# A nanobody at the loops of an alphaproteobacterial acyltransferase

A proline in one of the target's loops was the landmark of this site, presenting its nonpolar ring to the binder's CDR2. Nearby lay another proline, a methionine and an isoleucine, with charged residues around them. The target was an acyltransferase from Alphaproteobacteria, and the binder was a 118-residue nanobody.

Target sequence: MLATYGGAIRIEDHVSVNPYSVLYGHGGLDVGEGTRIAAHVVVVPANHGIEPDAPIRVQPMITRGIRIGADVWIGAGVRILDGAEIVPGCVLAAGAVVLPSLRTEPMGIYGGVPARRIGSRIKPEEAP

Starting nanobody: EVQLQESGGGLVQAGGSLRLSCAASGSIDSKHAMGWYRQAPGKQREVVAVIWSRGEIYYVDSVKGRFTISRDNAKNTVYLQMNSLKPEDTAVYYCNVIRMGPNLKVEWGKGTLVTVSS

This is the structural model for those sequences.
Amino acid sequence: MLATYGGAIRIEDHVSVNPYSVLYGHGGLDVGEGTRIAAHVVVVPANHGIEPDAPIRVQPMITRGIRIGADVWIGAGVRILDGAEIVPGCVLAAGAVVLPSLRTEPMGIYGGVPARRIGSRIKPEEAP
Amino acid sequence: EVQLQESGGGLVQAGGSLRLSCAASGSIDSKHAMGWYRQAPGKQREVVAVIWSRGEIYYVDSVKGRFTISRDNAKNTVYLQMNSLKPEDTAVYYCNVIRMGPNLKVEWGKGTLVTVSS
Repeated sequence: MLATYGGAIRIEDHVSVNPYSVLYGHGGLDVGEGTRIAAHVVVVPANHGIEPDAPIRVQPMITRGIRIGADVWIGAGVRILDGAEIVPGCVLAAGAVVLPSLRTEPMGIYGGVPARRIGSRIKPEEAP
Repeated sequence: EVQLQESGGGLVQAGGSLRLSCAASGSIDSKHAMGWYRQAPGKQREVVAVIWSRGEIYYVDSVKGRFTISRDNAKNTVYLQMNSLKPEDTAVYYCNVIRMGPNLKVEWGKGTLVTVSS
């Protein structure tokens, strides 16, 4: 776990982080209670600027941060990018790439590249 | 088993306010969420606000700053204070309880209609 650029990593109780996962804290990282992080997950709360009129290496870092709620299951090989917000109870299917544009809902299931909603832990037949 | 009783729906003019209540009877495990979902005519049900037993709160973007979810733990009652109502808030509002025991269990209320006239 590495936090630079003024960020902090906050991990609540009963969070698990499996091997080969990388949690950066550059713009800040919060991980809520009981969240399960599988192997080979990368969480990067920072971006480089990509304006066309300068080399990337000289452009300042953009650090919006990442928030991961309680009771989230983050599948193996998931990439979570700067500005993402994962609300409580979500599942991120293995290999998903989570962009900051993804709007998560409680108990939602998301997958793919880029990640999109593919289901919910709340089954449709249980609703009125 | 949990039974949910909703109240507080009705007709209101745009800019007005309503307060929804949902009382849960029966046993609720220590880990759970209570929330409000809504379904407008011709649309799928959407989440509005959810409060987790440990106090974490979610709002859909369209209601942030206008709606407030709260809970009375002693009464096992969740509330939705709806301010600055807009015609697009018109929907049937459903309360639910999501219990996160060994098996996920979801209980739904019957819904209460909120109509916001322009």

All structures and outcomes described here were computed, and none was measured in an experiment. Residues are numbered sequentially along each chain, not by an antibody convention.

In the starting design, binder W52 and E56 lay against that proline, target P88, while binder V47, V50, W52 and Y58 gathered around target P106. CDR3 residues I98, M100, L104 and V106 covered target M107, R121 and I122. Salt bridges joined binder R54 to target E33 and binder D61 to target R103. Each variant added one substitution to the best design so far.

## CDR2, the prolines and the acidic edge

Predicted binding to the target after E56W was about the same. The glutamate had touched only target P88, whereas the tryptophan also reached target R67, I68 and G69. Meanwhile, binder R54 lost its close packing against target E33. The gain and loss may have offset each other, and the starting design was retained.

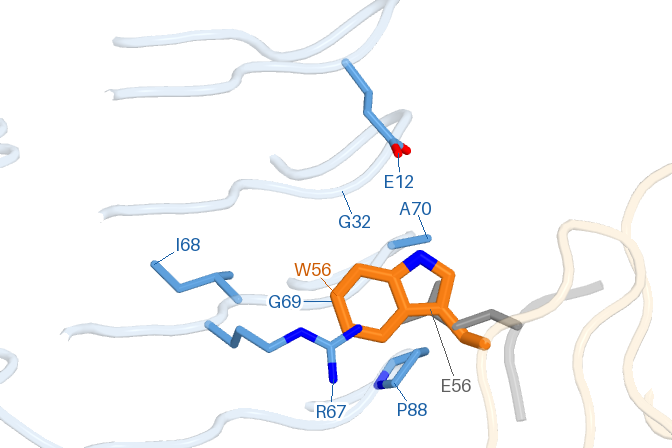
E56W near target R67, I68, G69 and P88, with the old side chain in gray, the new one in orange and target residues in blue. These views use one predicted model apiece and draw its polar contacts as dashes; a bond that most other predictions lack is treated as absent in the text.

The sequence containing R54K was predicted to bind the target more tightly, and it became the best design so far. Like arginine, lysine lay against target E33 and formed a salt bridge with it, while binder M100 lost contact with target M107. The slimmer cation may have fitted this acidic edge more comfortably, but the contacts did not explain the gain.

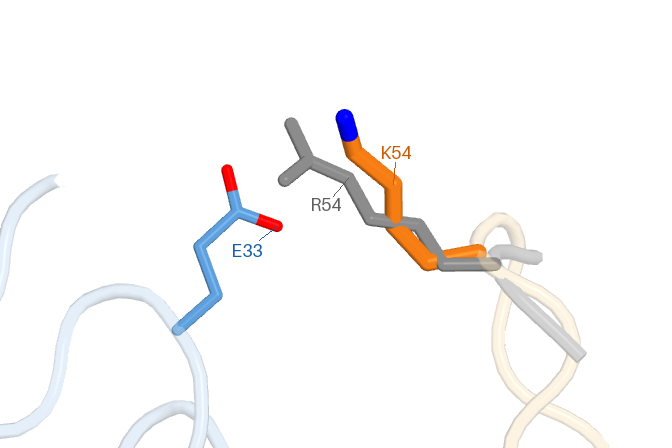
R54K beside target E33.

Variant Y58F showed essentially no change in computed affinity and was not kept. Phenylalanine preserved the contacts with target V87 and P106 and added E105. In the binder's framework, R45 traded target A127 for E125, which binder W108 also reached. The tyrosine's ring seemed to matter more than its hydroxyl.

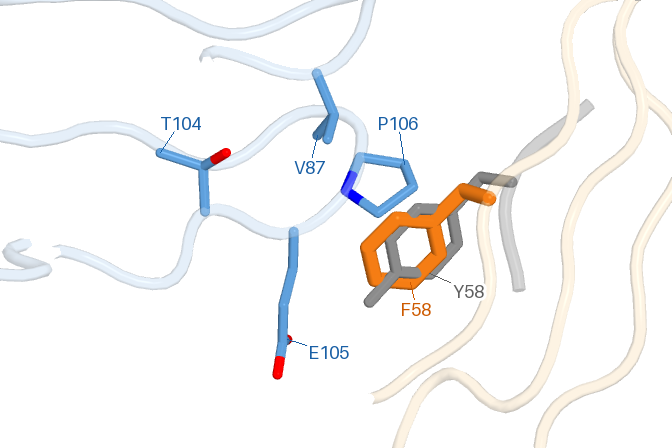
Y58F with target V87, E105 and P106.

Our model suggested that W52I hindered recognition of the target, so tryptophan stayed. It had spanned target P88 and P106, but isoleucine met only P88. New contacts elsewhere, including binder M100 with target M107 and a backbone hydrogen bond from binder G101 to target D71, did not compensate. Flat aromatic faces stack well against proline rings, and a branched aliphatic side chain was probably a poor replacement.

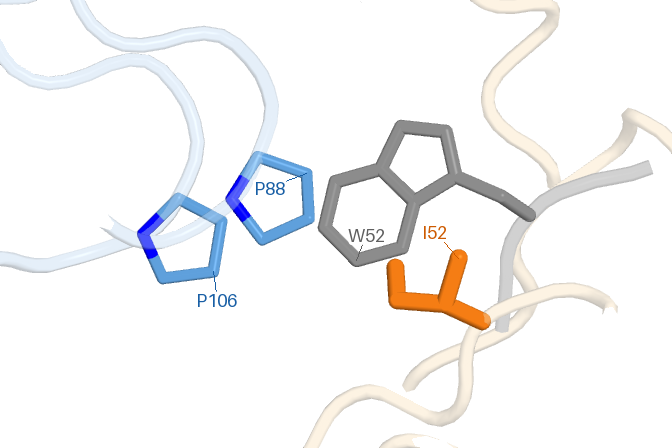
W52I with target P88 and P106.

## CDR3 and the methionine patch

Binding with L104R was predicted to worsen, and the substitution was dropped. Leucine had rested against target M107 and R121. Arginine gave up that packing and placed its positive charge near that of target R121. Lost nonpolar contact and charge repulsion probably both contributed.

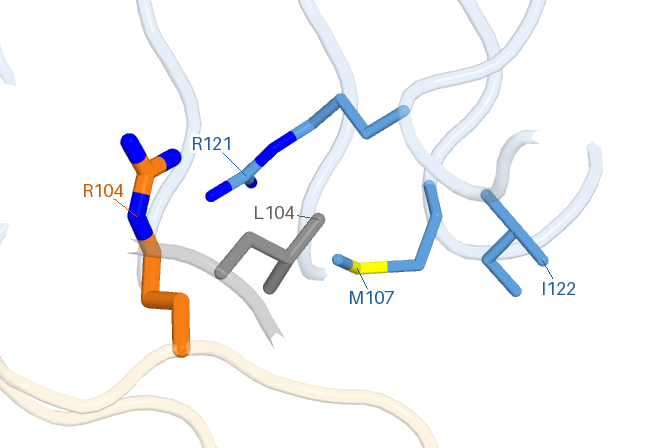
L104R near target M107, R121 and I122.

After I98L, modelled binding to the target was reduced, so isoleucine was retained. Leucine still touched target M107 and I122, and binder K31 gained a salt bridge with target E33, leaving no obvious cause among the contacts. Because these side chains are isomers, the result pointed to shape, perhaps to isoleucine's branch next to the backbone.

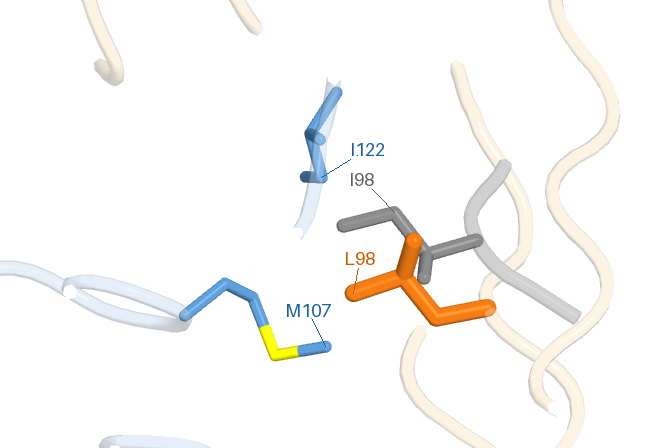
I98L with target M107 and I122.

The sequence containing I98V was predicted to bind far more loosely and was discarded. Isoleucine had contacted target M107 and I122, but with valine the nanobody could not be placed reliably on the target, so no new contacts could be read. Valine keeps the branch and is one carbon smaller. Taken with the leucine result, this suggested that both reach and shape mattered at binder position 98.

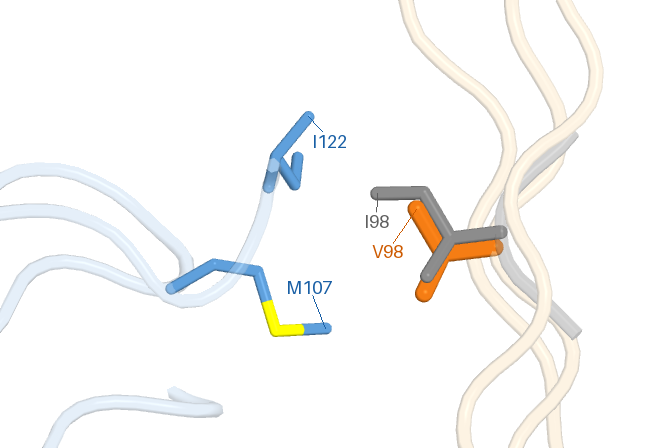
I98V with target M107 and I122.

## The CDR2 face from target E33 to P106

Variant K54H showed a loss in predicted affinity, and lysine stayed. Histidine gave up the packing and salt bridge with target E33 and only grazed target A70. Binder K31 picked up a salt bridge to E33 and binder Y58 reached target E105, without making up the difference. Shorter and mostly uncharged at neutral pH, histidine probably lacked the reach and charge that lysine and arginine had both supplied.

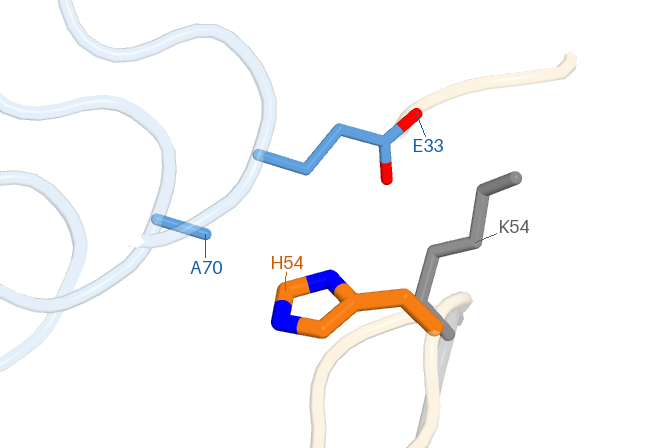
K54H with target E33 and A70.

Our model suggested that W52Y made little difference to recognition, and it was not adopted. Tyrosine kept target P88 but lost P106. Binder M100 gained target P88 and M107, binder Y58 exchanged target V87 for E105, and binder I98 lost target I122. Isoleucine at position 52 had also lost the P106 contact yet fared worse, which supported a role for the aromatic ring itself.

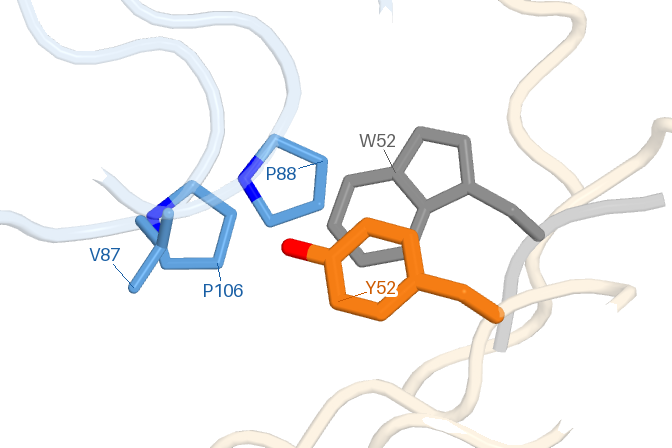
W52Y near target V87, P88 and P106.

Binding with Y58W worsened sharply in the prediction, and the variant was rejected. Tyrosine had lain against target V87 and P106, whereas tryptophan yielded no dependable arrangement of the complex. Since phenylalanine had been tolerated, the larger indole may have been too bulky here, although no particular clash could be established.

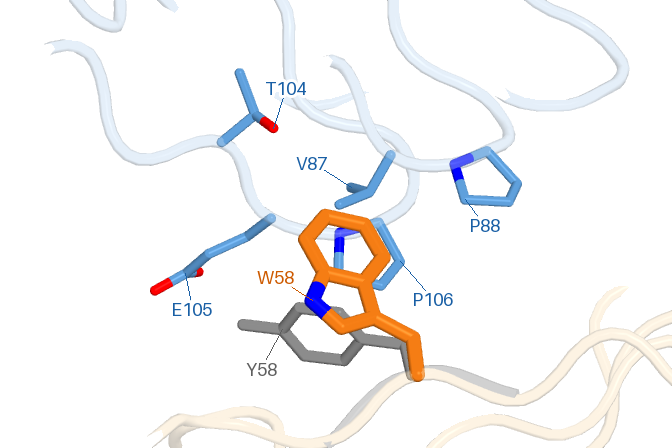
Y58W laid onto the earlier design's pose, with target V87, P88, E105 and P106.

Predicted binding to the target after W52F improved, and this variant, which also carried R54K, became the best design so far. Phenylalanine touched both target P88 and P106, as tryptophan had. Around it, binder Y58 gained target E105 and binder M100 gained target P88 and M107, while binder I98 lost target M107 and I122. A compact ring without a hydroxyl may have spanned the prolines while letting its neighbours settle. The M100 contacts were unlikely to be the whole reason, since they had also appeared with tyrosine.

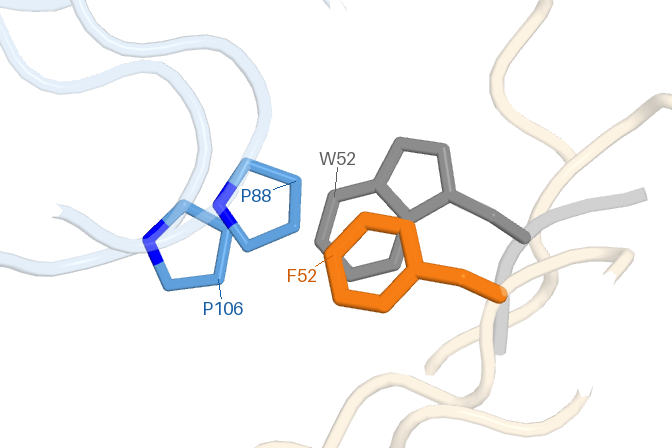
W52F with target P88 and P106.

## CDR3 beside target D71 and R121

The sequence containing G101N was expected to bind more loosely and was set aside. In the best design so far, the glycine backbone hydrogen-bonded to target D71 and R121. Asparagine made no persistent contact with the target, and binder Y94 also lost target P128. Glycine's small size and conformational freedom probably allowed the loop's backbone to approach those charged residues.

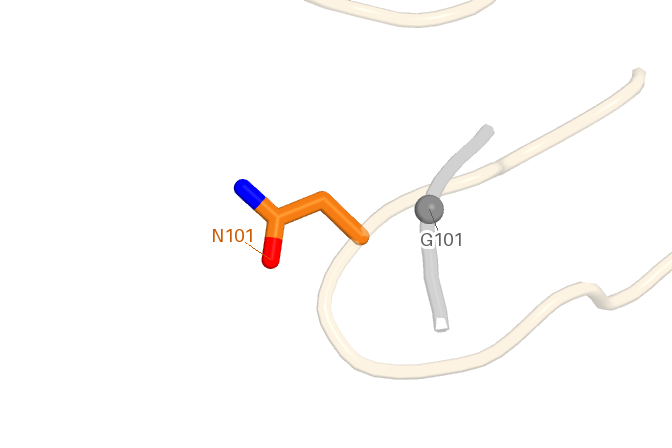
G101N, with the old binder laid onto the new pose and no target residue near enough to be drawn.

Variant L104I lost computed affinity, so leucine remained. Isoleucine still met target M107 and R121, but binder G101 lost its hydrogen bond to target D71, binder M100 left target P88, and binder Y94 left target P128. Moving the branch nearer the backbone may have disturbed CDR3. Arginine had raised a problem of charge here, and this result suggested that being nonpolar was not enough either.

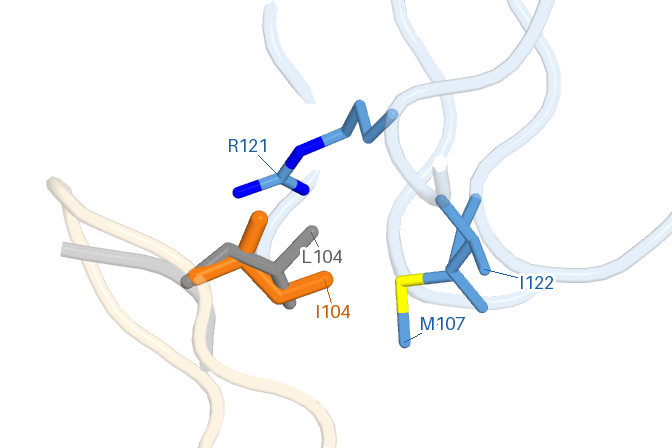
L104I near target M107, R121 and I122.

## CDR1 and CDR2 around the prolines

Our model suggested that Y58F, now alongside binder F52, left recognition about the same. Both rings contacted target V87, E105 and P106, and nothing changed elsewhere. The hydroxyl again appeared dispensable, but removing it offered no advantage and tyrosine was kept.

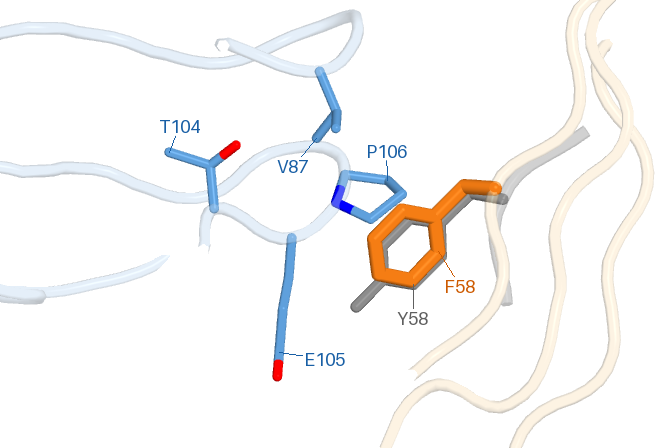
Y58F beside target V87, T104, E105 and P106.

Binding with A33Y, in CDR1, was predicted to worsen, and alanine was retained. Alanine had made no lasting contact, whereas tyrosine reached target P88. However, binder M100 lost that proline, and binder G101 lost its hydrogen bonds to target D71 and R121, even as binder I98 regained target M107 and I122. The added ring may have competed with CDR3 for space.

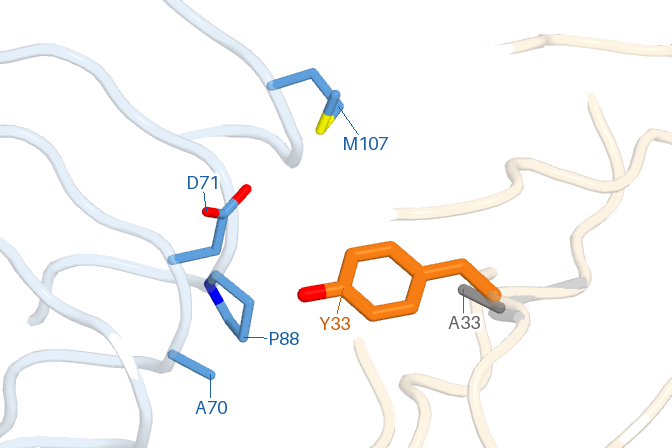
A33Y with target A70, D71, P88 and M107.

After V50L, computed binding to the target was reduced, so valine stayed. Either side chain touched target P106. The changes elsewhere mirrored those with A33Y: binder I98 regained target M107 and I122, binder M100 left target P88, and the hydrogen bonds from binder G101 disappeared. Extra bulk at either position may have shifted how the nanobody sat, at the expense of this part of CDR3.

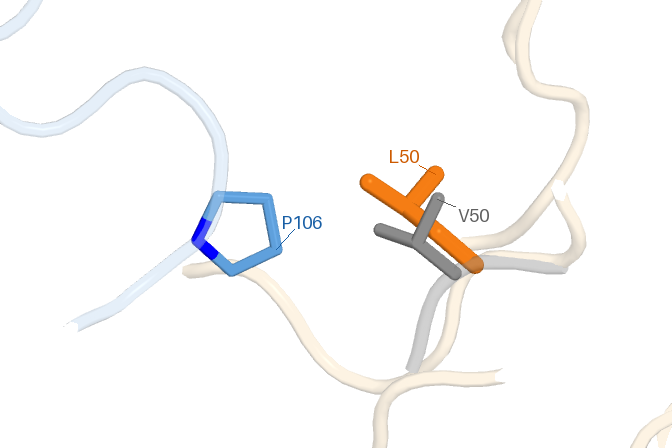
V50L beside target P106.

The sequence containing E56W, now together with F52 and K54 in the binder, was predicted to bind more tightly and was kept. Where glutamate had touched only target P88, tryptophan spread across target R67, G69, E85, I86, V87 and P88, and binder F52 gained target V87. The same substitution had been neutral in the starting design, where it did not reach target E85, I86 or V87. The intervening substitutions may have let the indole lie along this loop, although no variant separated their roles in that effect.

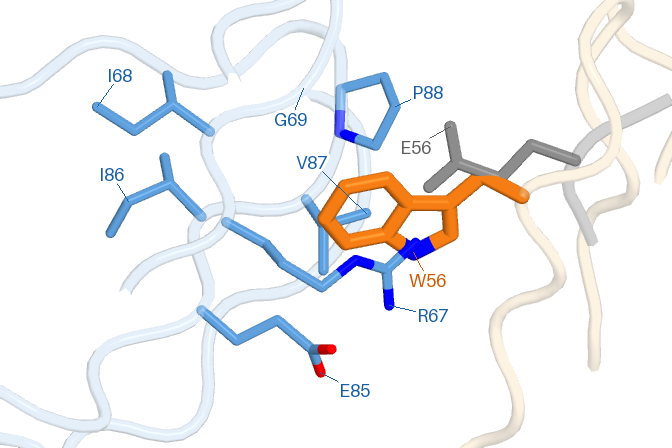
E56W with target R67, G69, E85, I86, V87 and P88.

## The whole interface

The best design overall carried W52F, R54K and E56W. Its predicted binding was far better than that of the starting nanobody, and its interface was modelled with confidence.

Final nanobody: EVQLQESGGGLVQAGGSLRLSCAASGSIDSKHAMGWYRQAPGKQREVVAVIFSKGWIYYVDSVKGRFTISRDNAKNTVYLQMNSLKPEDTAVYYCNVIRMGPNLKVEWGKGTLVTVSS

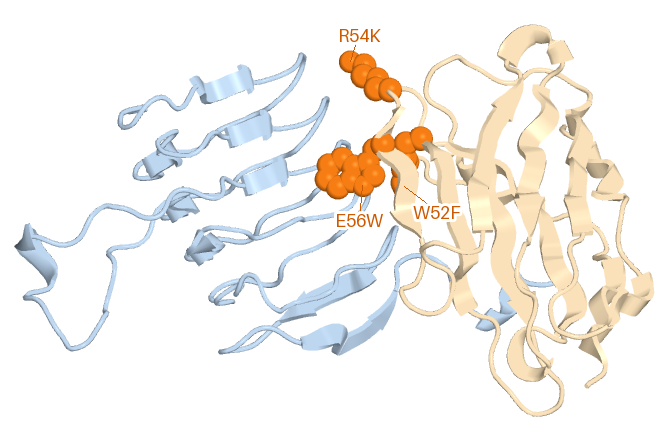
The whole final complex, with the target in pale blue, the binder in pale orange and side chains that differ from the start as orange spheres.

The predictions favored aromatic cover over target V87, P88 and P106. At binder position 52, phenylalanine did best, tryptophan and tyrosine were comparable, and isoleucine fell behind. Binder position 58 accepted tyrosine or phenylalanine, and position 56 benefited from tryptophan once F52 and K54 were present, which made a neutral substitution worth retesting. The acidic edge favored lysine at binder position 54, which in the final model formed salt bridges with target E12 and E33.

Around target M107, R121 and I122, the predictions favored the particular nonpolar shapes of binder I98 and L104, with binder G101 offering its backbone to target D71. They argued against histidine at binder position 54, extra bulk at 33, 50 or 101, and a positive charge at 104 beside target R121. Even swapping leucine and isoleucine at binder position 98 or 104 carried a predicted cost, and the substitutions most strongly disfavored were I98V and Y58W.